# An antibody Fv against a THD domain-containing protein from Acroporidae

The starting design is an antibody Fv resting on loops and strands of a THD domain-containing protein from the coral family Acroporidae. Its heavy chain covers a largely hydrophobic patch, while its light chain offers acids and tyrosines to neighboring polar loops. Every structure and binding effect we discuss is computed, not measured.

Target: MFKQVFVISLFVTAASAYFLYPATGQASARLLQQHKFPAKTELGPFDLDGANYMSMEGNQMMVHQTGLYYVYGQVHYIHLTSKRLYNRCQLQINNTPFRFLQKGMDGRADIGNVYSGGMVPLKAGDKIRLVTQTEVHINMNPRVTFFGAFRVGFGCHECGHNLGPLNRDESEDYKQS

Starting design: VH: EVQLQQSGPELVQPGASVKISCKTSGYSFKNNALHWVKQSHGKSLEWIGGIFLDVGFPSYKQSFKDKATLTVDKSSSTAYMELNSLTSEDSAVYYCATSNADYWGQGTLVTVSA VL: DILLTQSPAILSVSPGERVSFSCRASQSIDDYLHWFQQRINGSPRLLIEYATKLVSGIPSRFSGSGSGTDFTLTINSVESEDIADYYCQQDDDLPLTFGSGTKLEIK

Backbone model:
Amino acid sequence: MFKQVFVISLFVTAASAYFLYPATGQASARLLQQHKFPAKTELGPFDLDGANYMSMEGNQMMVHQTGLYYVYGQVHYIHLTSKRLYNRCQLQINNTPFRFLQKGMDGRADIGNVYSGGMVPLKAGDKIRLVTQTEVHINMNPRVTFFGAFRVGFGCHECGHNLGPLNRDESEDYKQS
Amino acid sequence: EVQLQQSGPELVQPGASVKISCKTSGYSFKNNALHWVKQSHGKSLEWIGGIFLDVGFPSYKQSFKDKATLTVDKSSSTAYMELNSLTSEDSAVYYCATSNADYWGQGTLVTVSA
Amino acid sequence: DILLTQSPAILSVSPGERVSFSCRASQSIDDYLHWFQQRINGSPRLLIEYATKLVSGIPSRFSGSGSGTDFTLTINSVESEDIADYYCQQDDDLPLTFGSGTKLEIK
Repeated sequence: MFKQVFVISLFVTAASAYFLYPATGQASARLLQQHKFPAKTELGPFDLDGANYMSMEGNQMMVHQTGLYYVYGQVHYIHLTSKRLYNRCQLQINNTPFRFLQKGMDGRADIGNVYSGGMVPLKAGDKIRLVTQTEVHINMNPRVTFFGAFRVGFGCHECGHNLGPLNRDESEDYKQS
Repeated sequence: EVQLQQSGPELVQPGASVKISCKTSGYSFKNNALHWVKQSHGKSLEWIGGIFLDVGFPSYKQSFKDKATLTVDKSSSTAYMELNSLTSEDSAVYYCATSNADYWGQGTLVTVSA
Repeated sequence: DILLTQSPAILSVSPGERVSFSCRASQSIDDYLHWFQQRINGSPRLLIEYATKLVSGIPSRFSGSGSGTDFTLTINSVESEDIADYYCQQDDDLPLTFGSGTKLEIK
């Protein structure tokens, strides 16, 4: 009687944790004095602000539960030179572009947040990161530069249908005839 | 009609701090920054850093990150640079300048006495 | 950091002569180079922006040329009021940097 009640109680408690603590995580930029980053570079360092069923592997966030997620990122671009730059970062899933975070610079002093996100099915073990596409100047401040995800469901039958496979480059979106 | 008016000369002792002001007029804070520049006696100009005036975000040359602090008071349209732990090497004229460097303050002489 | 090398350190010329100031960058900075005049006890004054653009209010005897790594400021006919130090400055990349300057003297 006690062993069966104890086992059932432990199982119910574990199942309740899955429903009360949905998979979630946010990685926020560690405050840096330097803000210049080369093109094609993994952005970081980031610190995990809080997580349920998510962890950091370096500057990548790993999901531990399969499901439908909202995945988001924000980058705070700064520009304090006359150089005419085109700032672009990618929010990537498994090193594949998911969202583009871009801002053109008009003039010698420009600054702004660029936020993007979307719903995407993820599998346990999938990894999320921010990567520079161009040389960028980024305010590495946890209040304005961050990325994260949270699970909204168990799956999505046709999510990402209009974007094609996640493993293709954005330039391929324009290569049809 | 942009004008940058800096605070007056400072004579200070080693180890002290000094706070230099740069009052702006006719210069929009929106999408604009202010640069700070050091000129030691008989030497060229050296960029210290810049600050985005609307949001107060500063950017520093690496060698000045622990020496200078840039701030802005939007209500008075005034930017500030604080220099800490002064040494004789900090004796210089300090300028503020607009983003395009088309307008400059008159300069503030800081003299650190031995 | 992008190093700007100015030469010569001193130019001595007679009034009415043509004079040229040289600035060489340690890497290509396209046209992101600007020229300044600083008279004794004065603040820097912007003369030329983007290597070749004469700033409004600057006399037409001043001109700029060059791109990439080699840049020239020219005064077509020097006047006595042109006695000053002249600096190049780049803002292709942070930190912003200045050349060491060229002093113009009138004989």

Numbering is sequential along each chain. Binder residues are labeled heavy or light, and unlabeled residues belong to the target. Each round mutates the best design so far, the template.

## Round 1: heavy F52L, heavy N100K, light L94E

Heavy F52, in CDR-H2, covers I78 to L80 and A109 to I111. Heavy N100, in CDR-H3, hydrogen-bonds to R108, and light L94, in CDR-L3, lies against T81 and H137.

Predicted binding is improved, and this becomes the template. The smaller heavy L52 keeps I78, L80 and A109, and heavy K100 retains a backbone hydrogen bond to R108. Light E94 gains hydrogen bonds to target H35 and, through its backbone, K36. An acid plausibly suits that basic loop, though the three mutations share the credit.

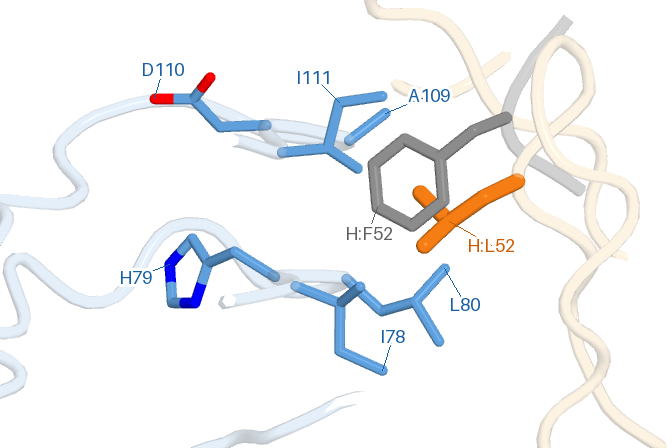
Heavy F52L beside I78, L80 and A109, with the old side chain gray, the new one orange and target residues blue. Here and below, any dashes link polar atoms that lie close in one sampled model; some don't hold up in repeat predictions, and the text doesn't count them.

## Round 2: heavy D54E, heavy P58A, light D31E

In CDR-H2, heavy D54 grazes I111 and heavy P58 grazes Q33. Light D31, in CDR-L1, forms a salt bridge with R84.

The trio is expected to enhance affinity, so we carry it forward. The new residues make the same contacts, and heavy F57 loses N139, which leaves the gain unexplained.

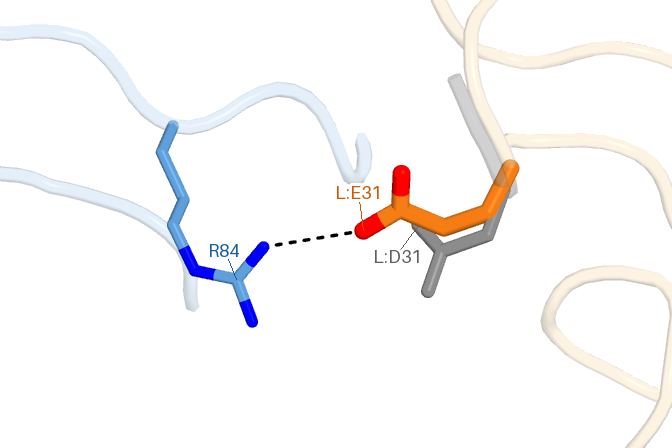
Light D31E beside R84.

## Round 3: heavy N32Q, heavy F57G, heavy S99F

Heavy N32, in CDR-H1, brushes A109. Heavy F57, in CDR-H2, rests on Q33, target H35 and I78, while heavy S99, in CDR-H3, just reaches R108 and A109.

Predicted affinity is much lower. Heavy Q32 changes little, but heavy G57 has no steady contact. Heavy F99 presses against L80, T81, R108 and A109, while R108 loses its bonds to light E49 and light Y50. Both the missing ring and crowding near R108 may contribute.

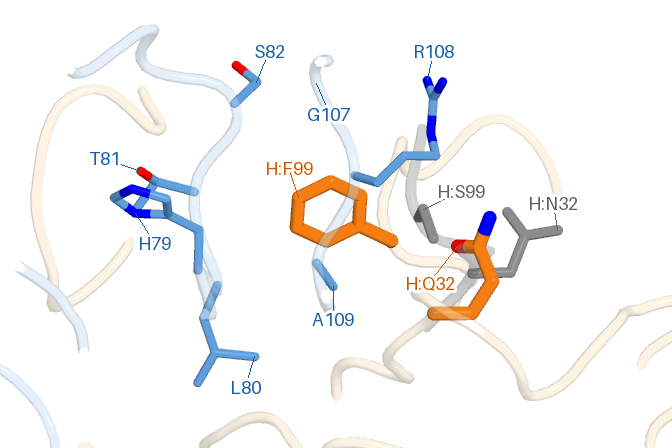
Heavy S99F and heavy N32Q near L80, T81, R108 and A109.

## Round 4: heavy L52F, heavy K100N, light E94L

Here we reverse round 1. Heavy L52 sits on I78, L80 and A109, heavy K100 holds R108, and light E94 bonds to target H35 and K36.

This variant is predicted to bind worse. Heavy F52 regains its broad footprint, but heavy N100 only packs against R108, and light L94 cannot keep the polar bonds. The result supports the round 1 mutations as a group.

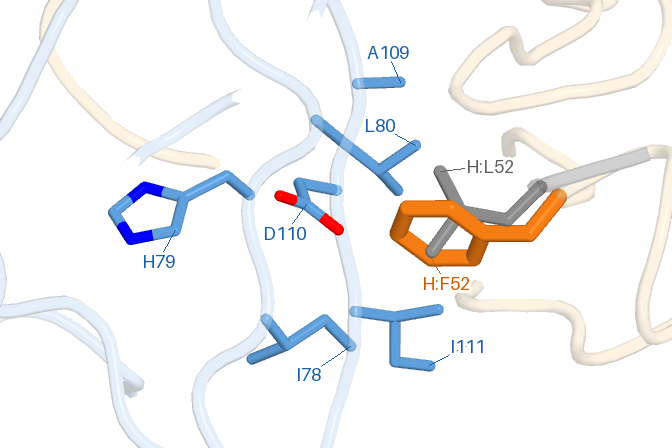
Heavy L52F near I78, L80 and I111, with the old binder laid onto the new pose.

## Round 5: heavy L52D, heavy F57W, heavy S99T

Heavy L52 and heavy F57 flank I78, and heavy S99 lies at the edge of R108 and A109.

Predicted binding is reduced. Heavy D52 bonds to H76 but gives up L80 and A109, heavy W57 trades Q33 for N139, and heavy T99 meets A109. A charge on this hydrophobic patch may cost more than its hydrogen bond returns.

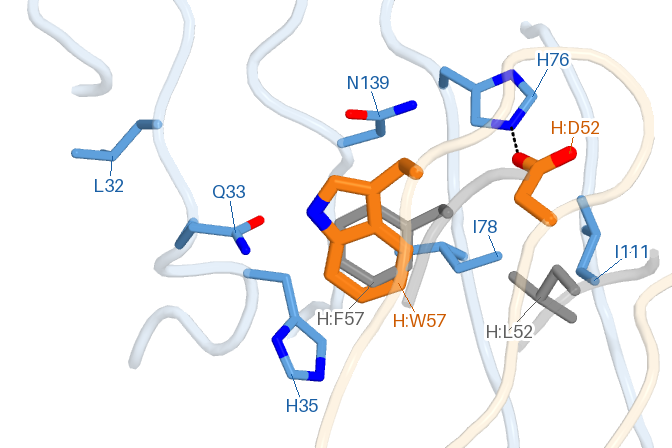
Heavy F57W and heavy L52D near target H35, H76, I78 and N139.

## Round 6: heavy F57V, heavy S99T, light E31A

Heavy F57 spans Q33, target H35 and I78, heavy S99 grazes R108 and A109, and light E31 pairs with R84.

These mutations are expected to reduce affinity. Heavy T99 now touches R108, but heavy V57 hardly reaches the target, light A31 drops the salt bridge, and light E94 loses its bond to target H35. Both flanks of the interface appear to loosen.

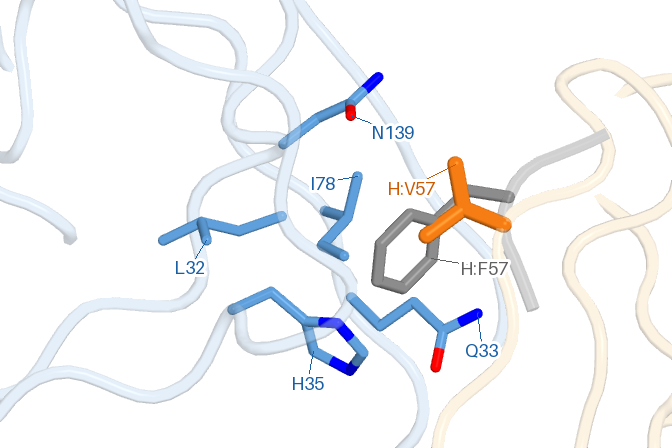
Heavy F57V near Q33, target H35 and I78.

## Round 7: heavy E54I, heavy S99M, light L96Q

All three contacts are marginal: heavy E54 with I111, heavy S99 with R108 and A109, and light L96, in CDR-L3, with T81.

Predicted binding is sharply reduced. Heavy I54 loses touch, and light Q96 stays marginal. Heavy M99 pushes against L80 to S82 and A109, while light Y50 stops packing on R108. As in round 3, bulk at heavy 99 may crowd the center.

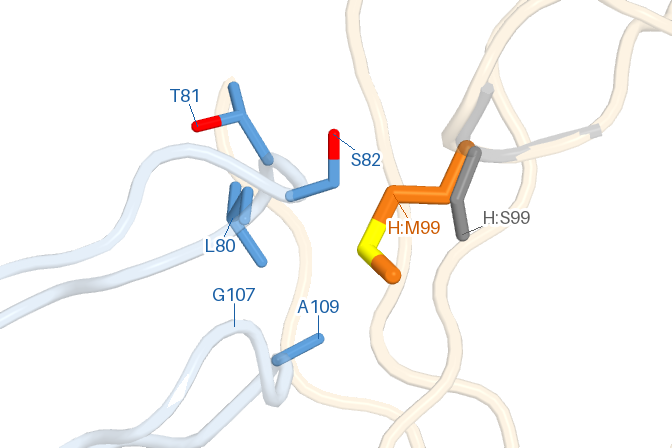
Heavy S99M near L80, T81, S82 and A109, with the old binder laid onto the new pose.

## Round 8: heavy A58L, heavy K100D, light D91L

Heavy A58 brushes Q33, and heavy K100 holds R108. Light D91, in CDR-L3, grips S82 through side-chain and backbone hydrogen bonds.

The design is predicted to bind far worse, and its pose shifts. Heavy L58 loses contact, light L91 moves to T81, and heavy D100 bonds to S82 instead of R108, which also loses light E49. Leucine cannot supply side-chain hydrogen bonds, so the original S82 anchor probably gives way.

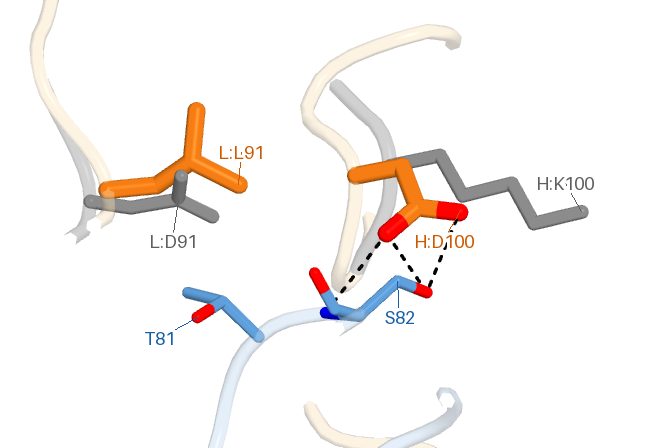
Light D91L and heavy K100D near T81 and S82, with the old binder laid onto the new pose.

## Round 9: light Y50M, light D91E, light L96F

Light Y50, in CDR-L2, lies across S82 and R108 and hydrogen-bonds to the arginine. Light D91 grips S82, and light L96 grazes T81.

Predicted affinity is lower. Light E91 still bonds to S82 and adds a salt bridge to R108, light F96 meets L80 and T81, and light M50 keeps only S82. The gains may not repay losing the tyrosine's hold on R108.

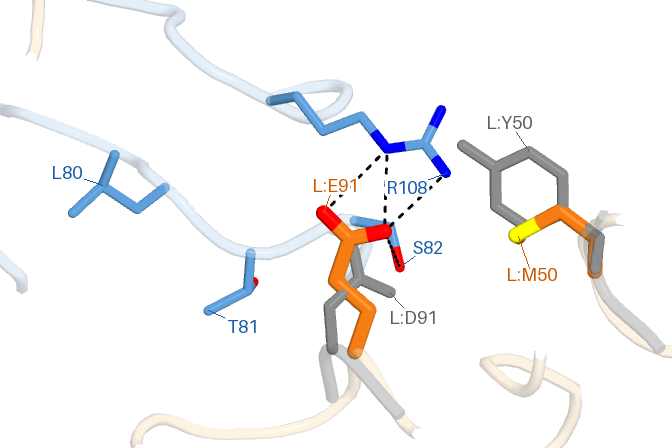
Light D91E and light Y50M near T81, S82 and R108.

## Round 10: light Y32L, light E49V, light Y50S

Light Y32, in CDR-L1, covers S82 and K83 and bonds to R84. Light E49, a framework residue, forms a salt bridge with R108, which light Y50 also holds.

Predicted binding is greatly reduced. The complex cannot be placed reliably, so we have no new contacts to read. Stripping partners from both arginines at once is a plausible cause.

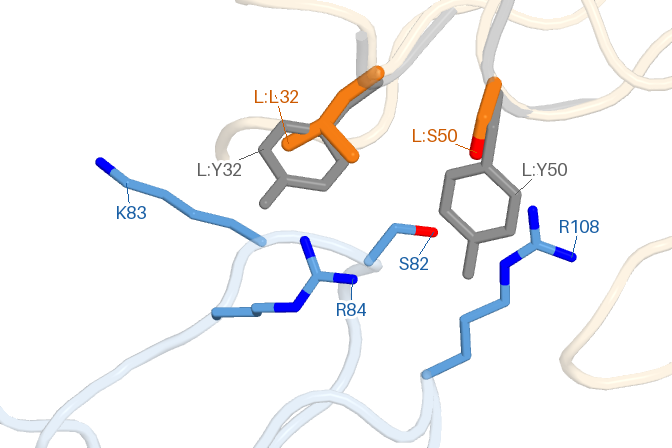
Light Y32L and light Y50S near S82, K83, R84 and R108, with the variant laid onto the earlier design's pose.

## Round 11: heavy L52F, heavy V55T, heavy K100N

Heavy L52 contacts I78, L80 and A109, its CDR-H2 neighbor heavy V55 leans on I111, and heavy K100 holds R108.

We get a lower predicted affinity. Heavy F52 spreads out again, and heavy N100 keeps the contacts with R108, although light Y50 no longer packs there. The more polar heavy T55 only skims I111. These losses may matter, and a broader footprint at heavy 52 again brings no overall gain.

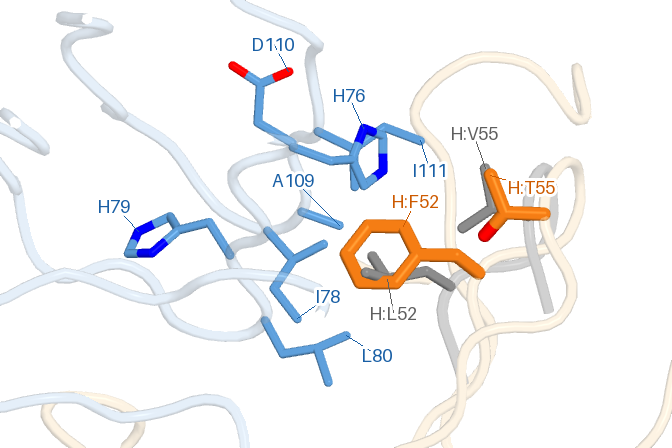
Heavy L52F and heavy V55T near I78, L80 and I111.

## Round 12: heavy L52Y, light Y50H, light L96E

Heavy L52 occupies the hydrophobic patch, light Y50 spans S82 and R108, and light L96 brushes T81.

This combination is expected to reduce affinity. Heavy Y52 adds bonds to the backbone of H79 and L80, and light E96 stays marginal. Light H50 bonds to S82 but releases R108, which also loses its salt bridge with light E49. That weakened hold may outweigh the new bonds.

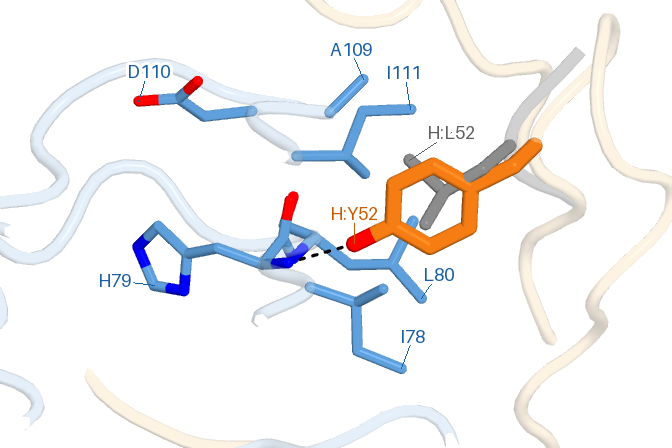
Heavy L52Y near I78, H79 and L80.

## Round 13: heavy L52A, light Y32W, light L96T

Heavy L52 rests on I78, L80 and A109, light Y32 engages S82 to R84, and light L96 grazes T81.

The variant is predicted to bind much worse. Heavy A52 scarcely reaches the patch, light W32 holds only K83, and light T96 loses contact. R108 also loses its bonds to light E49 and light Y50. Alanine seems too small, and tryptophan lacks the hydroxyl that may secure R84.

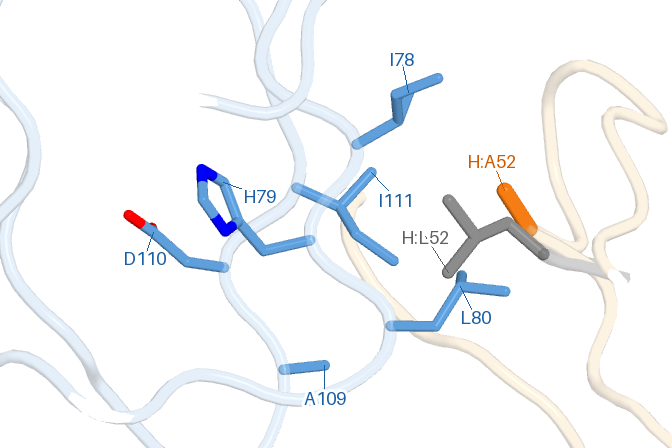
Heavy L52A near I78, L80 and A109.

## Round 14: heavy E54Q, heavy F57L, light Y32L

Heavy E54 brushes I111, heavy F57 covers Q33, target H35 and I78, and light Y32 bonds to R84.

Predicted affinity is far lower. Heavy Q54 loses touch, heavy L57 meets only N139, and light L32 keeps its packing but not its hydrogen bonds. Light E49 and light E94 lose their bonds to R108 and target H35, respectively. Leucine seems a poor substitute for these rings, though we cannot separate the effects.

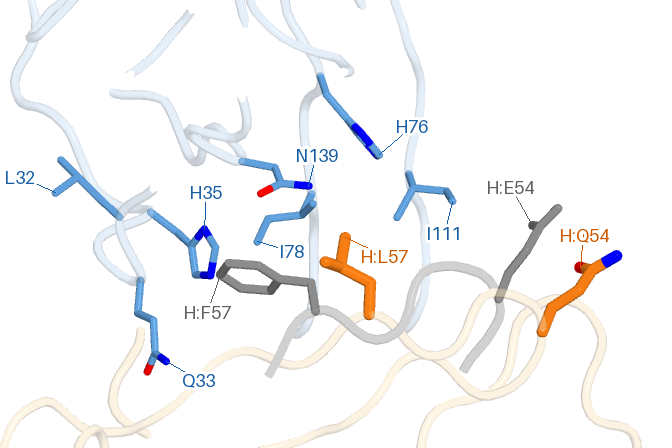
Heavy F57L and heavy E54Q near Q33, target H35, I78, I111 and N139.

## What this target wants

The best design is the round 2 template, carrying heavy F52L, D54E, P58A and N100K with light D31E and L94E. It is predicted to bind far better than the start, with moderate confidence in the modeled interface.

Final design: VH: EVQLQQSGPELVQPGASVKISCKTSGYSFKNNALHWVKQSHGKSLEWIGGILLEVGFASYKQSFKDKATLTVDKSSSTAYMELNSLTSEDSAVYYCATSKADYWGQGTLVTVSA VL: DILLTQSPAILSVSPGERVSFSCRASQSIDEYLHWFQQRINGSPRLLIEYATKLVSGIPSRFSGSGSGTDFTLTINSVESEDIADYYCQQDDDEPLTFGSGTKLEIK

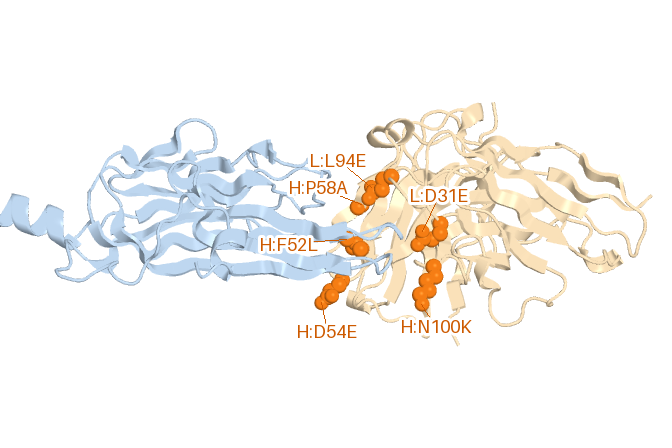
The whole final complex, with the target pale blue, the binder pale orange and side chains that differ from the start as orange spheres.

Because mutations always come in threes, preferences at single positions are inferences. On the patch formed by I78, L80, A109 and I111, the predictions favor medium-sized hydrophobic side chains, leucine at heavy 52 and valine at heavy 55. Phenylalanine at heavy 57 links that patch to Q33 and target H35.

Along the polar loops, they favor acids and tyrosines: light D91 for S82, light E31 and light Y32 for R84, and light D93 and light E94 for target H35 and K36. R108 is best served by light E49, light Y50 and the backbone of heavy K100.

The predictions argue against bulk at heavy 99, against replacing the rings at heavy 57, light 32 and light 50, and against trading the hold on S82 or R108 for extra contacts elsewhere.